# Tuning a nanobody against a bacterial S4 domain protein

The starting design was a nanobody modelled with all three CDR loops against a bacterial RNA-binding S4 domain-containing protein.

Target: MSVRIDKFVWFTRLAKTRSIATEQVKKGKVKLNGVSVKPAREVKEGDEIGIVKHTSVFTYKVKALLNNRVGAKLVEDYLIDTTNPEELEKYKTYQTAQSAYRHRGTGKPSKKDRRELDAFLKRKF

Starting nanobody: QVQLQESGGGLVQAGGSLRLSCAASGTTLSTNTVGWYRQAPGKQREWVAGINSGGSTSYADFVKGRFTISRDNAKNTVFLQMNSLKPEDTAVYYCNRFILTIDDVYAPWGKGTQVTVSS

Here is the predicted structure of the unmutated complex.
Amino acid sequence: MSVRIDKFVWFTRLAKTRSIATEQVKKGKVKLNGVSVKPAREVKEGDEIGIVKHTSVFTYKVKALLNNRVGAKLVEDYLIDTTNPEELEKYKTYQTAQSAYRHRGTGKPSKKDRRELDAFLKRKF
Amino acid sequence: QVQLQESGGGLVQAGGSLRLSCAASGTTLSTNTVGWYRQAPGKQREWVAGINSGGSTSYADFVKGRFTISRDNAKNTVFLQMNSLKPEDTAVYYCNRFILTIDDVYAPWGKGTQVTVSS
């Protein structure tokens, strides 16, 4: 079985749509064994997929190949999460800061609120 | 169905130690990144430590080498060894595994395990 990387990313729910998967690969937001590739590049078992989200890099080893998009509960049958845990911490910190920002006010962020969020995100996280 | 169960909490004096356990059913923790989190009353849940499938670990700055995360794959269990405990470590501790996709596939949060550090 052969699977293009853009389809594989879509099938394993690392991208919301096939079009987004293809675009993310083209933009270099998806890495295969550490390098950018064309969307048609085929993946094989044991390959490492890197997904860039915001400033964090999530990595997965291909555990098995598939030929269709699977439900969220089945994703772990095809991927092994090899992400450096520090990358996860950075991403969760970003999500927490964004949520706290939305809960501070009535919907219009002040200049100070935006400056505080930006400063928070620029700290080591 | 994925279920995570935290245990090992309790009351301990400052300077003491506790070992927390995170046991899983319905998933294999060895193929997932697992994190420990904590939540003190009135505060947001915060990340404490993480371990990936390859055994690489990372820690929040506020634990500064006092805590050690580890995994026993044969028991499908992740541990948090907490040494040199301080009153500010008092919180409910949770574990969770996830695969970070567009759906953020997390296990449901468990009840956690209470850690109380007296001065």

Numbering is sequential along each chain and follows no antibody scheme. CDR1 lay along the target's strand at Ile80 and Asp81, and CDR2 covered the stretch from Thr82 to Glu86. CDR3 reached the target's Phe58, Leu88 and Tyr91 and formed salt bridges with its Arg13 and Glu76. All structures and effects here were computed by comparing predicted complexes, and none was measured.

## Round 1: G50V, S58N

This CDR2 variant was predicted to bind far more weakly than the starting design, which remained the incumbent. Binder Gly50 had grazed target Pro85, while Ser58 rested on Pro85 and Glu86. Larger side chains may have crowded the start of that helix, but no reliable pose emerged to check this.

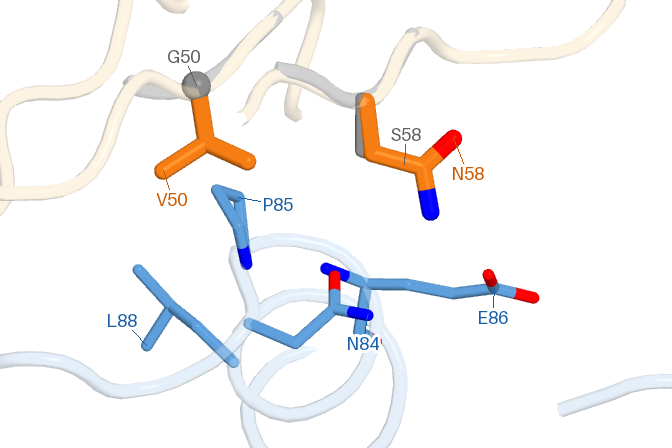
S58N and G50V are overlaid on the earlier pose, with old side chains gray, new ones orange, and target Asn84, Pro85, Glu86 and Leu88 blue. The close-ups each come from a single predicted structure, whose polar contacts are dashed; only those that persist from model to model count as bonds in the text.

## Round 2: G50S, R97H, I99V

Predicted affinity was badly compromised, and the swaps were dropped. In CDR3, Arg97 had paired with target Glu76, and Ile99 had leaned on target Val75 and Glu76. A shorter, mostly neutral histidine would struggle to keep that salt bridge, although the variant could not be placed with confidence.

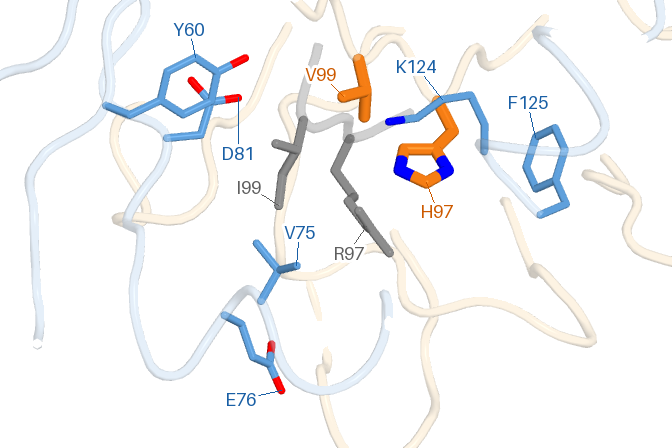
I99V and R97H are shown with target Tyr60, Val75, Glu76 and Asp81.

## Round 3: N32E, N52I, L100Y

With these swaps, modelled affinity fell sharply, so the incumbent stayed. Binder Asn52 had hydrogen-bonded to the backbone of target Thr82 and Thr83, which an isoleucine side chain cannot do. N32E also put an acid near target Glu76 and Asp81, and L100Y enlarged a residue lying against target Phe58 and Tyr91. Without a dependable pose, the cause remained open.

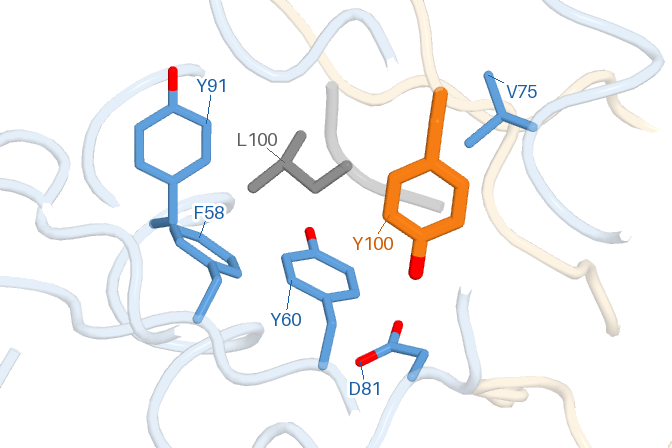
L100Y is overlaid on the earlier pose beside target Phe58, Tyr60 and Tyr91.

## Round 4: R97E, I102V, D103S, Y106F

This CDR3 variant came out far behind in predicted affinity and was discarded. Its placement was uncertain, but charge was a plausible culprit: R97E turned the partner of target Glu76 into another acid, and D103S removed the charge paired with target Arg13. The milder swaps altered residues that had touched target Lys16 and Lys92.

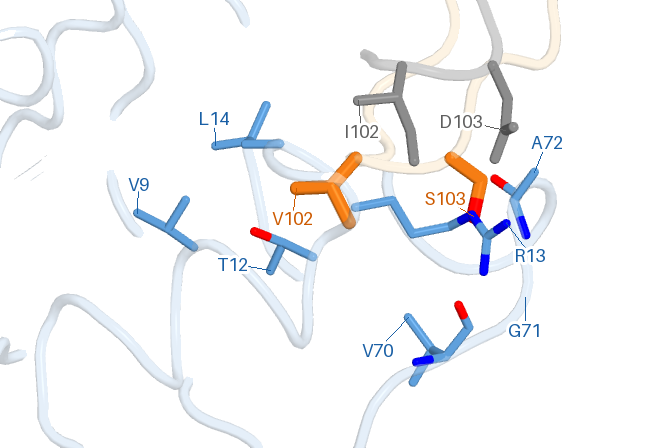
I102V and D103S are overlaid on the earlier pose near target Thr12, Arg13 and Leu14.

## Round 5: T101S, D103S

This pair was predicted to reduce affinity and was not kept. Both CDR3 residues had engaged target Arg13, Thr101 through packing and Asp103 through a salt bridge. Losing a methyl group and a charge probably loosened that hold, though no trustworthy pose showed it.

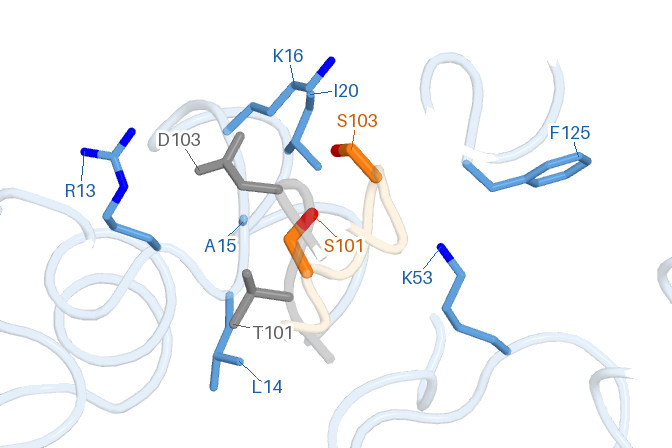
T101S and D103S are shown with target Arg13, Leu14, Ala15 and Lys16.

## Round 6: T31I, T33V, I99R, I102V

Computed affinity went up sharply, making this the new incumbent. In CDR1, Ile31 kept the backbone bond to target Asp81 and packed against Glu76 as well as Ile80. Binder Val33 traded a hydrogen bond for packing on target Asp81, Thr83 and Leu88. Binder Thr28 and Asn32 gained hydrogen bonds to target Glu76, which lost its salt bridge to Arg97.

In CDR3, Arg99 bonded to the backbone of target Ala72, while Val102 kept only the contact with target Lys16. A snugger CDR1 seems a likely explanation, but no swap was isolated.

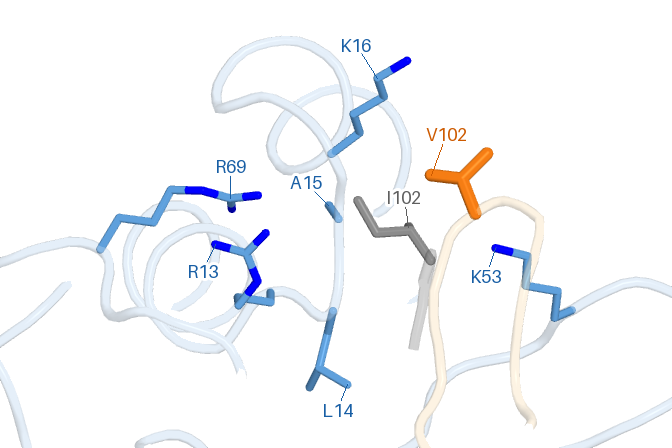
I102V is shown with target Arg13, Leu14, Ala15 and Lys16.

## Round 7: T28K, I31V, S53L, S58H

The variant was modelled as a much weaker binder than the new incumbent and was set aside. It had no convincing pose. Leucine could not replace the hydroxyl bond from binder Ser53 to the backbone of target Asp81. The other swaps may have disturbed contacts with target Glu76, Ile80 and Pro85.

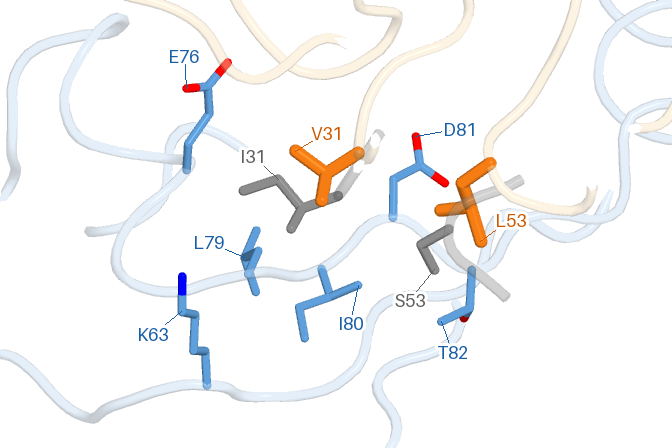
I31V and S53L are shown with target Glu76, Ile80, Asp81 and Thr82.

## Round 8: N52V, T57A, V102I, V105L

Expected affinity suffered heavily, and the incumbent stood. N52V removed the amide that bonded to the target backbone at Thr82 and Thr83, making it a reasonable suspect. However, the CDR3 residues touching target Lys16 and Tyr91 changed too, and the complex was too uncertain to separate the effects.

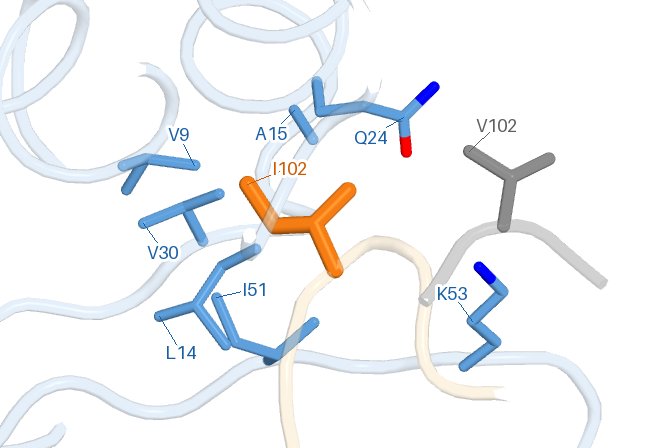
V102I is overlaid on the earlier pose with target Leu14, Ala15, Ile51 and Lys53.

## Round 9: N52L, F98Y, V105F

Predicted affinity fell steeply with these swaps, and none was retained. Binder position 52 again lost its amide. Binder Phe98, nestled among target Phe58, Leu88 and Tyr91, gained a hydroxyl that may have been costly to bury, while position 105 grew beside Tyr91. No firm pose supported any one explanation.

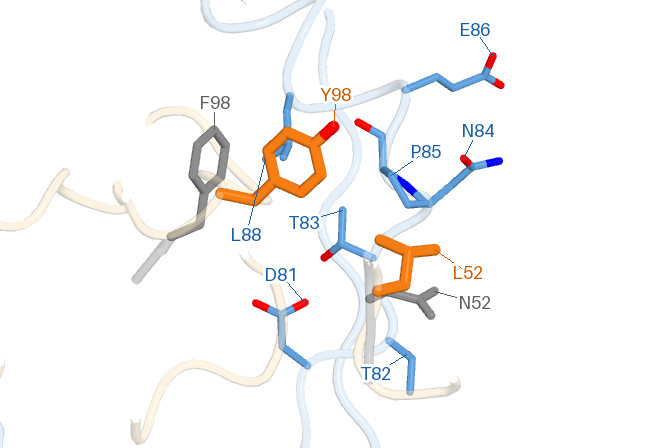
N52L and F98Y are overlaid on the earlier pose near target Thr82, Thr83, Pro85 and Leu88.

## Round 10: T57L, L100Y

This pair came out ahead in modelled affinity and became the incumbent. Binder Leu57 only brushed target Pro85, as threonine had. In CDR3, Tyr100 kept contact with target Lys53 and Phe58, gave up Ile51 and gained a backbone hydrogen bond to Tyr60. That bond may have helped, but binder Arg99 also lost its bond to target Ala72, so the contacts explained the gain only partly.

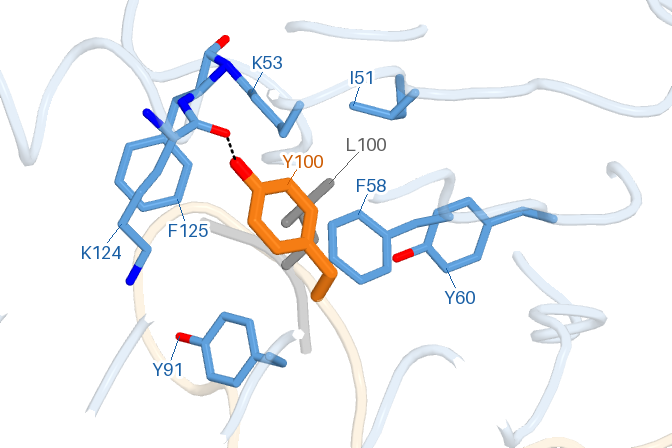
L100Y is shown with target Ile51, Lys53, Phe58 and Tyr60.

## Round 11: S58I, F98R, R99L

These swaps were predicted to reduce affinity greatly and were dropped. Binder Arg99 had by then formed a salt bridge with target Glu76, whereas Leu99 found no lasting partner. Binder Arg98 brought charge into a hydrophobic patch and lost target Tyr91, while Ile58 kept serine's contacts. The pose shifted, and binder Tyr100 left target Lys53 and Phe58. A restored bridge from binder Arg97 to Glu76 apparently could not compensate.

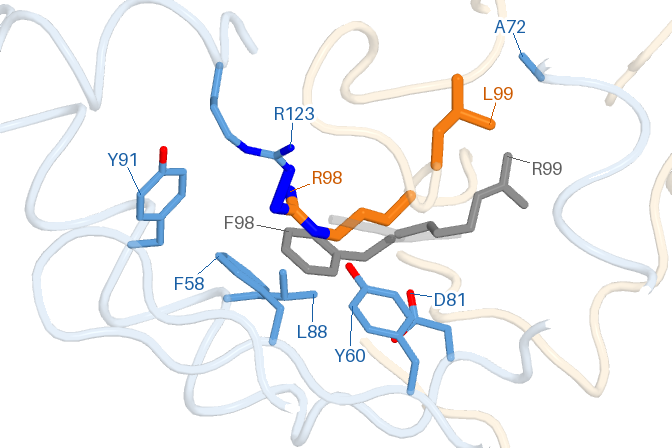
F98R and R99L are shown with target Phe58, Ala72, Leu88 and Tyr91.

## Round 12: I31M, F98W, T101S, V102D

Computed affinity went far down, leaving the incumbent in place. In a shifted pose, binder Met31 touched more residues but lost the backbone bond to target Asp81, and Trp98 lost target Tyr91. Binder Ser101 and Asp102 both let go of target Arg13, to which Val102 had been backbone-bonded. Losing backbone pairing in two loops probably outweighed the added packing.

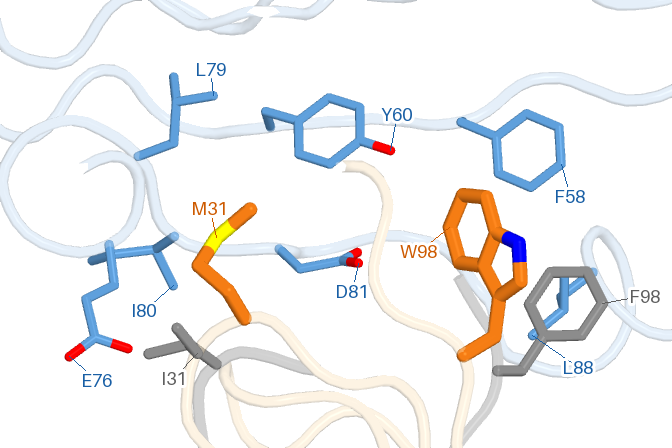
I31M and F98W are shown with the old binder overlaid on the new pose, near target Phe58, Ile80, Asp81 and Leu88.

## Round 13: Y100I, V105W, Y106S

This CDR3 variant was a stronger predicted binder and took over as incumbent. Binder Ile100 fitted among target Leu14, Ile51, Lys53, Phe58 and Tyr60, keeping its backbone bond. Binder Trp105 spread across target Leu88, Tyr91 and Lys92, while Ser106 made no lasting contact and Phe98 lost target Phe58 and Tyr91. Framework Tyr37 gained a hydrogen bond to target Glu89. A branched side chain in the pocket and a broad ring on the helix plausibly shared the credit.

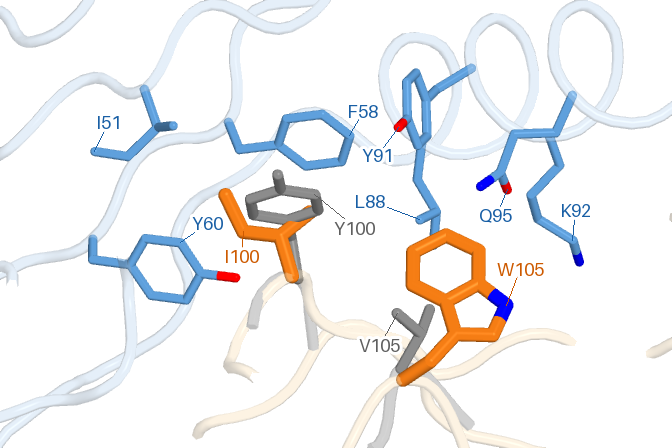
Y100I and V105W are shown with target Ile51, Phe58, Tyr60, Leu88, Tyr91 and Lys92.

## Round 14: F98P, I100T

Modelled affinity was severely compromised, and both swaps were discarded. Binder Thr100 made backbone bonds to target Lys53 and Tyr60 but lost Leu14 and Ile51, suggesting it was too small or polar for the pocket. Binder Pro98 kept target Leu88, lost Lys92 and may have strained the loop. Framework Tyr37 also released target Glu89.

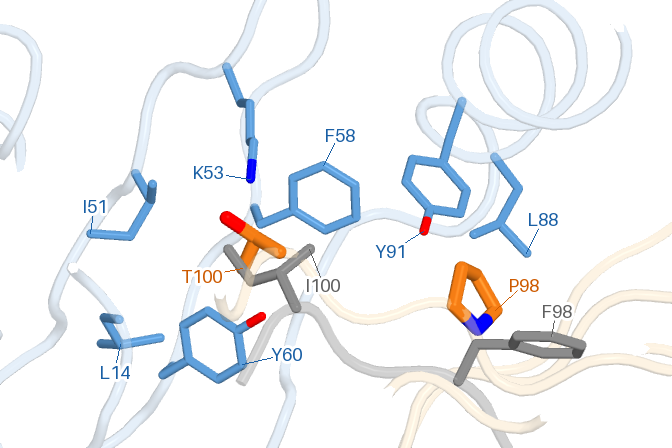
I100T and F98P are shown with target Leu14, Ile51, Phe58, Tyr60 and Leu88.

## Round 15: I31T, I100L

With these two starting residues restored, predicted affinity fell a long way, so both isoleucines stayed. Binder Thr31 held the backbone bond to target Asp81 but lost packing on Glu76 and Ile80. Binder Leu100 lost target Leu14 and Tyr60, including the backbone bond. Leucine and isoleucine are isomers, so shape may have mattered here, although either swap could have driven the loss.

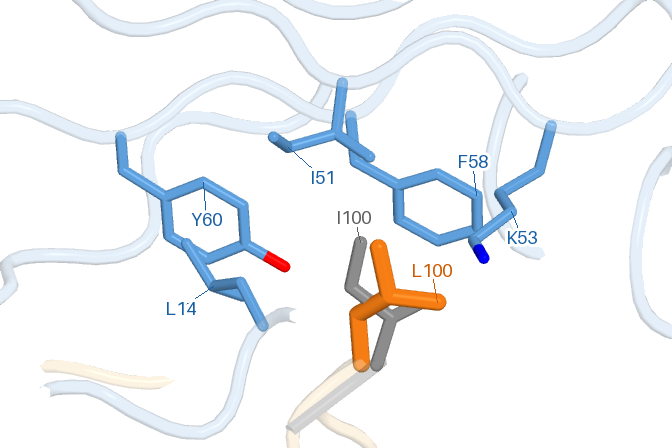
I100L is shown with target Leu14, Ile51, Lys53, Phe58 and Tyr60.

## Round 16: N32T, D104Q

This pair finished far behind the incumbent in computed affinity and was dropped. In CDR1, Thr32 lacked asparagine's hydrogen bond to target Glu76, and Thr28 lost its bond there too. In CDR3, Gln104 only skimmed target Ala72, and Val102 lost a backbone bond to target Arg13. Modest swaps thus seemed to unsettle their neighbours.

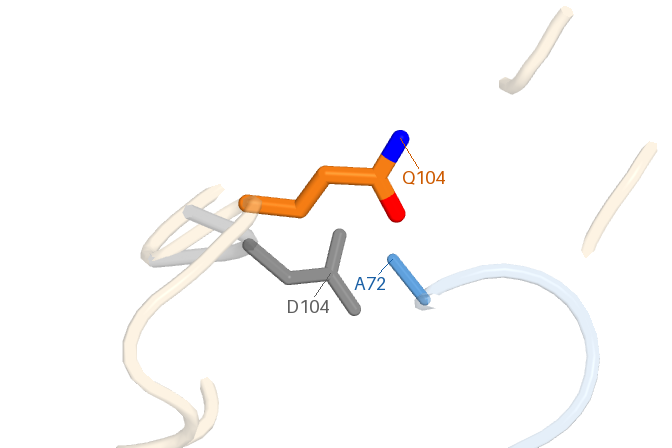
D104Q is shown beside target Ala72.

## Round 17: T28N, V33I, N52S, F98I

These swaps were predicted to weaken binding greatly, and the incumbent held. Binder Val33 had fitted against target Asp81, Thr83, Pro85 and Leu88, perhaps leaving no room for isoleucine. Serine may have been too short for the bonds made by binder Asn52, and F98I removed a ring from target Leu88 and Lys92. The lack of a credible pose left these as guesses.

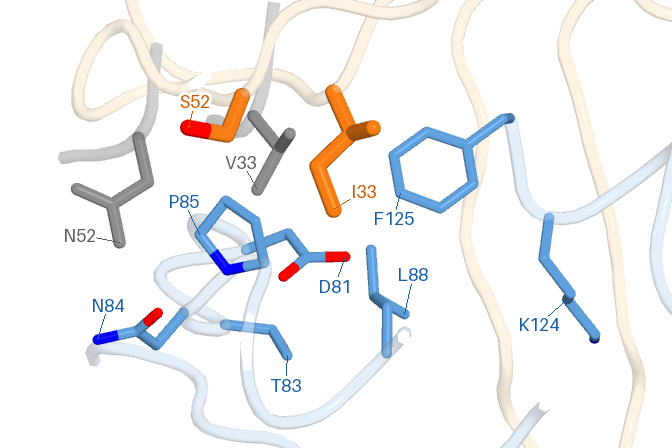
V33I and N52S are shown with target Asp81, Thr83, Pro85 and Leu88.

## The final design and what the target wants

The best design came from round 13 and was predicted to bind far better than the start. It carried T31I, T33V, T57L, I99R, L100I, I102V, V105W and Y106S.

Final nanobody: QVQLQESGGGLVQAGGSLRLSCAASGTTLSINVVGWYRQAPGKQREWVAGINSGGSLSYADFVKGRFTISRDNAKNTVFLQMNSLKPEDTAVYYCNRFRITVDDWSAPWGKGTQVTVSS

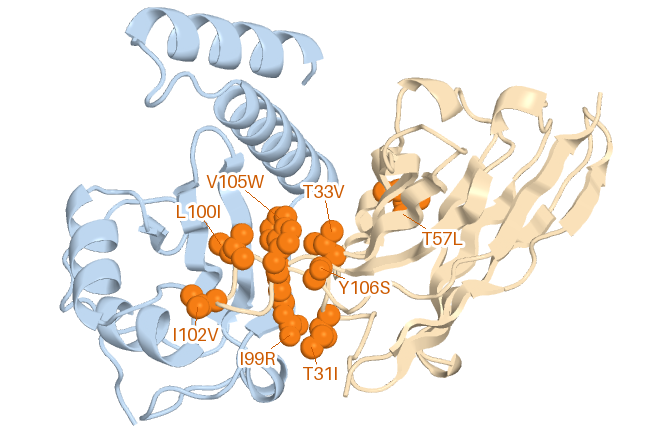
The final complex is shown with the target pale blue, the binder pale orange and side chains that differ from the start as orange spheres.

The predictions favored closely fitted hydrophobic side chains in the binder: Ile31 and Val33 around target Asp81, Phe98 on target Leu88, Ile100 in the pocket by target Phe58 and Tyr60, and Trp105 along the helix at target Tyr91. They also favored keeping the polar anchors, with binder Asn32 and Arg99 on target Glu76, Asn52 and Ser53 on the target backbone from Asp81 to Thr83, and Asp103 on target Arg13.

Because swaps always came in groups, each preference is an inference. On that basis, the predictions argued against removing those anchors, putting charge or proline at binder position 98, making position 100 small and polar, or disrupting the backbone pairing at positions 31 and 102.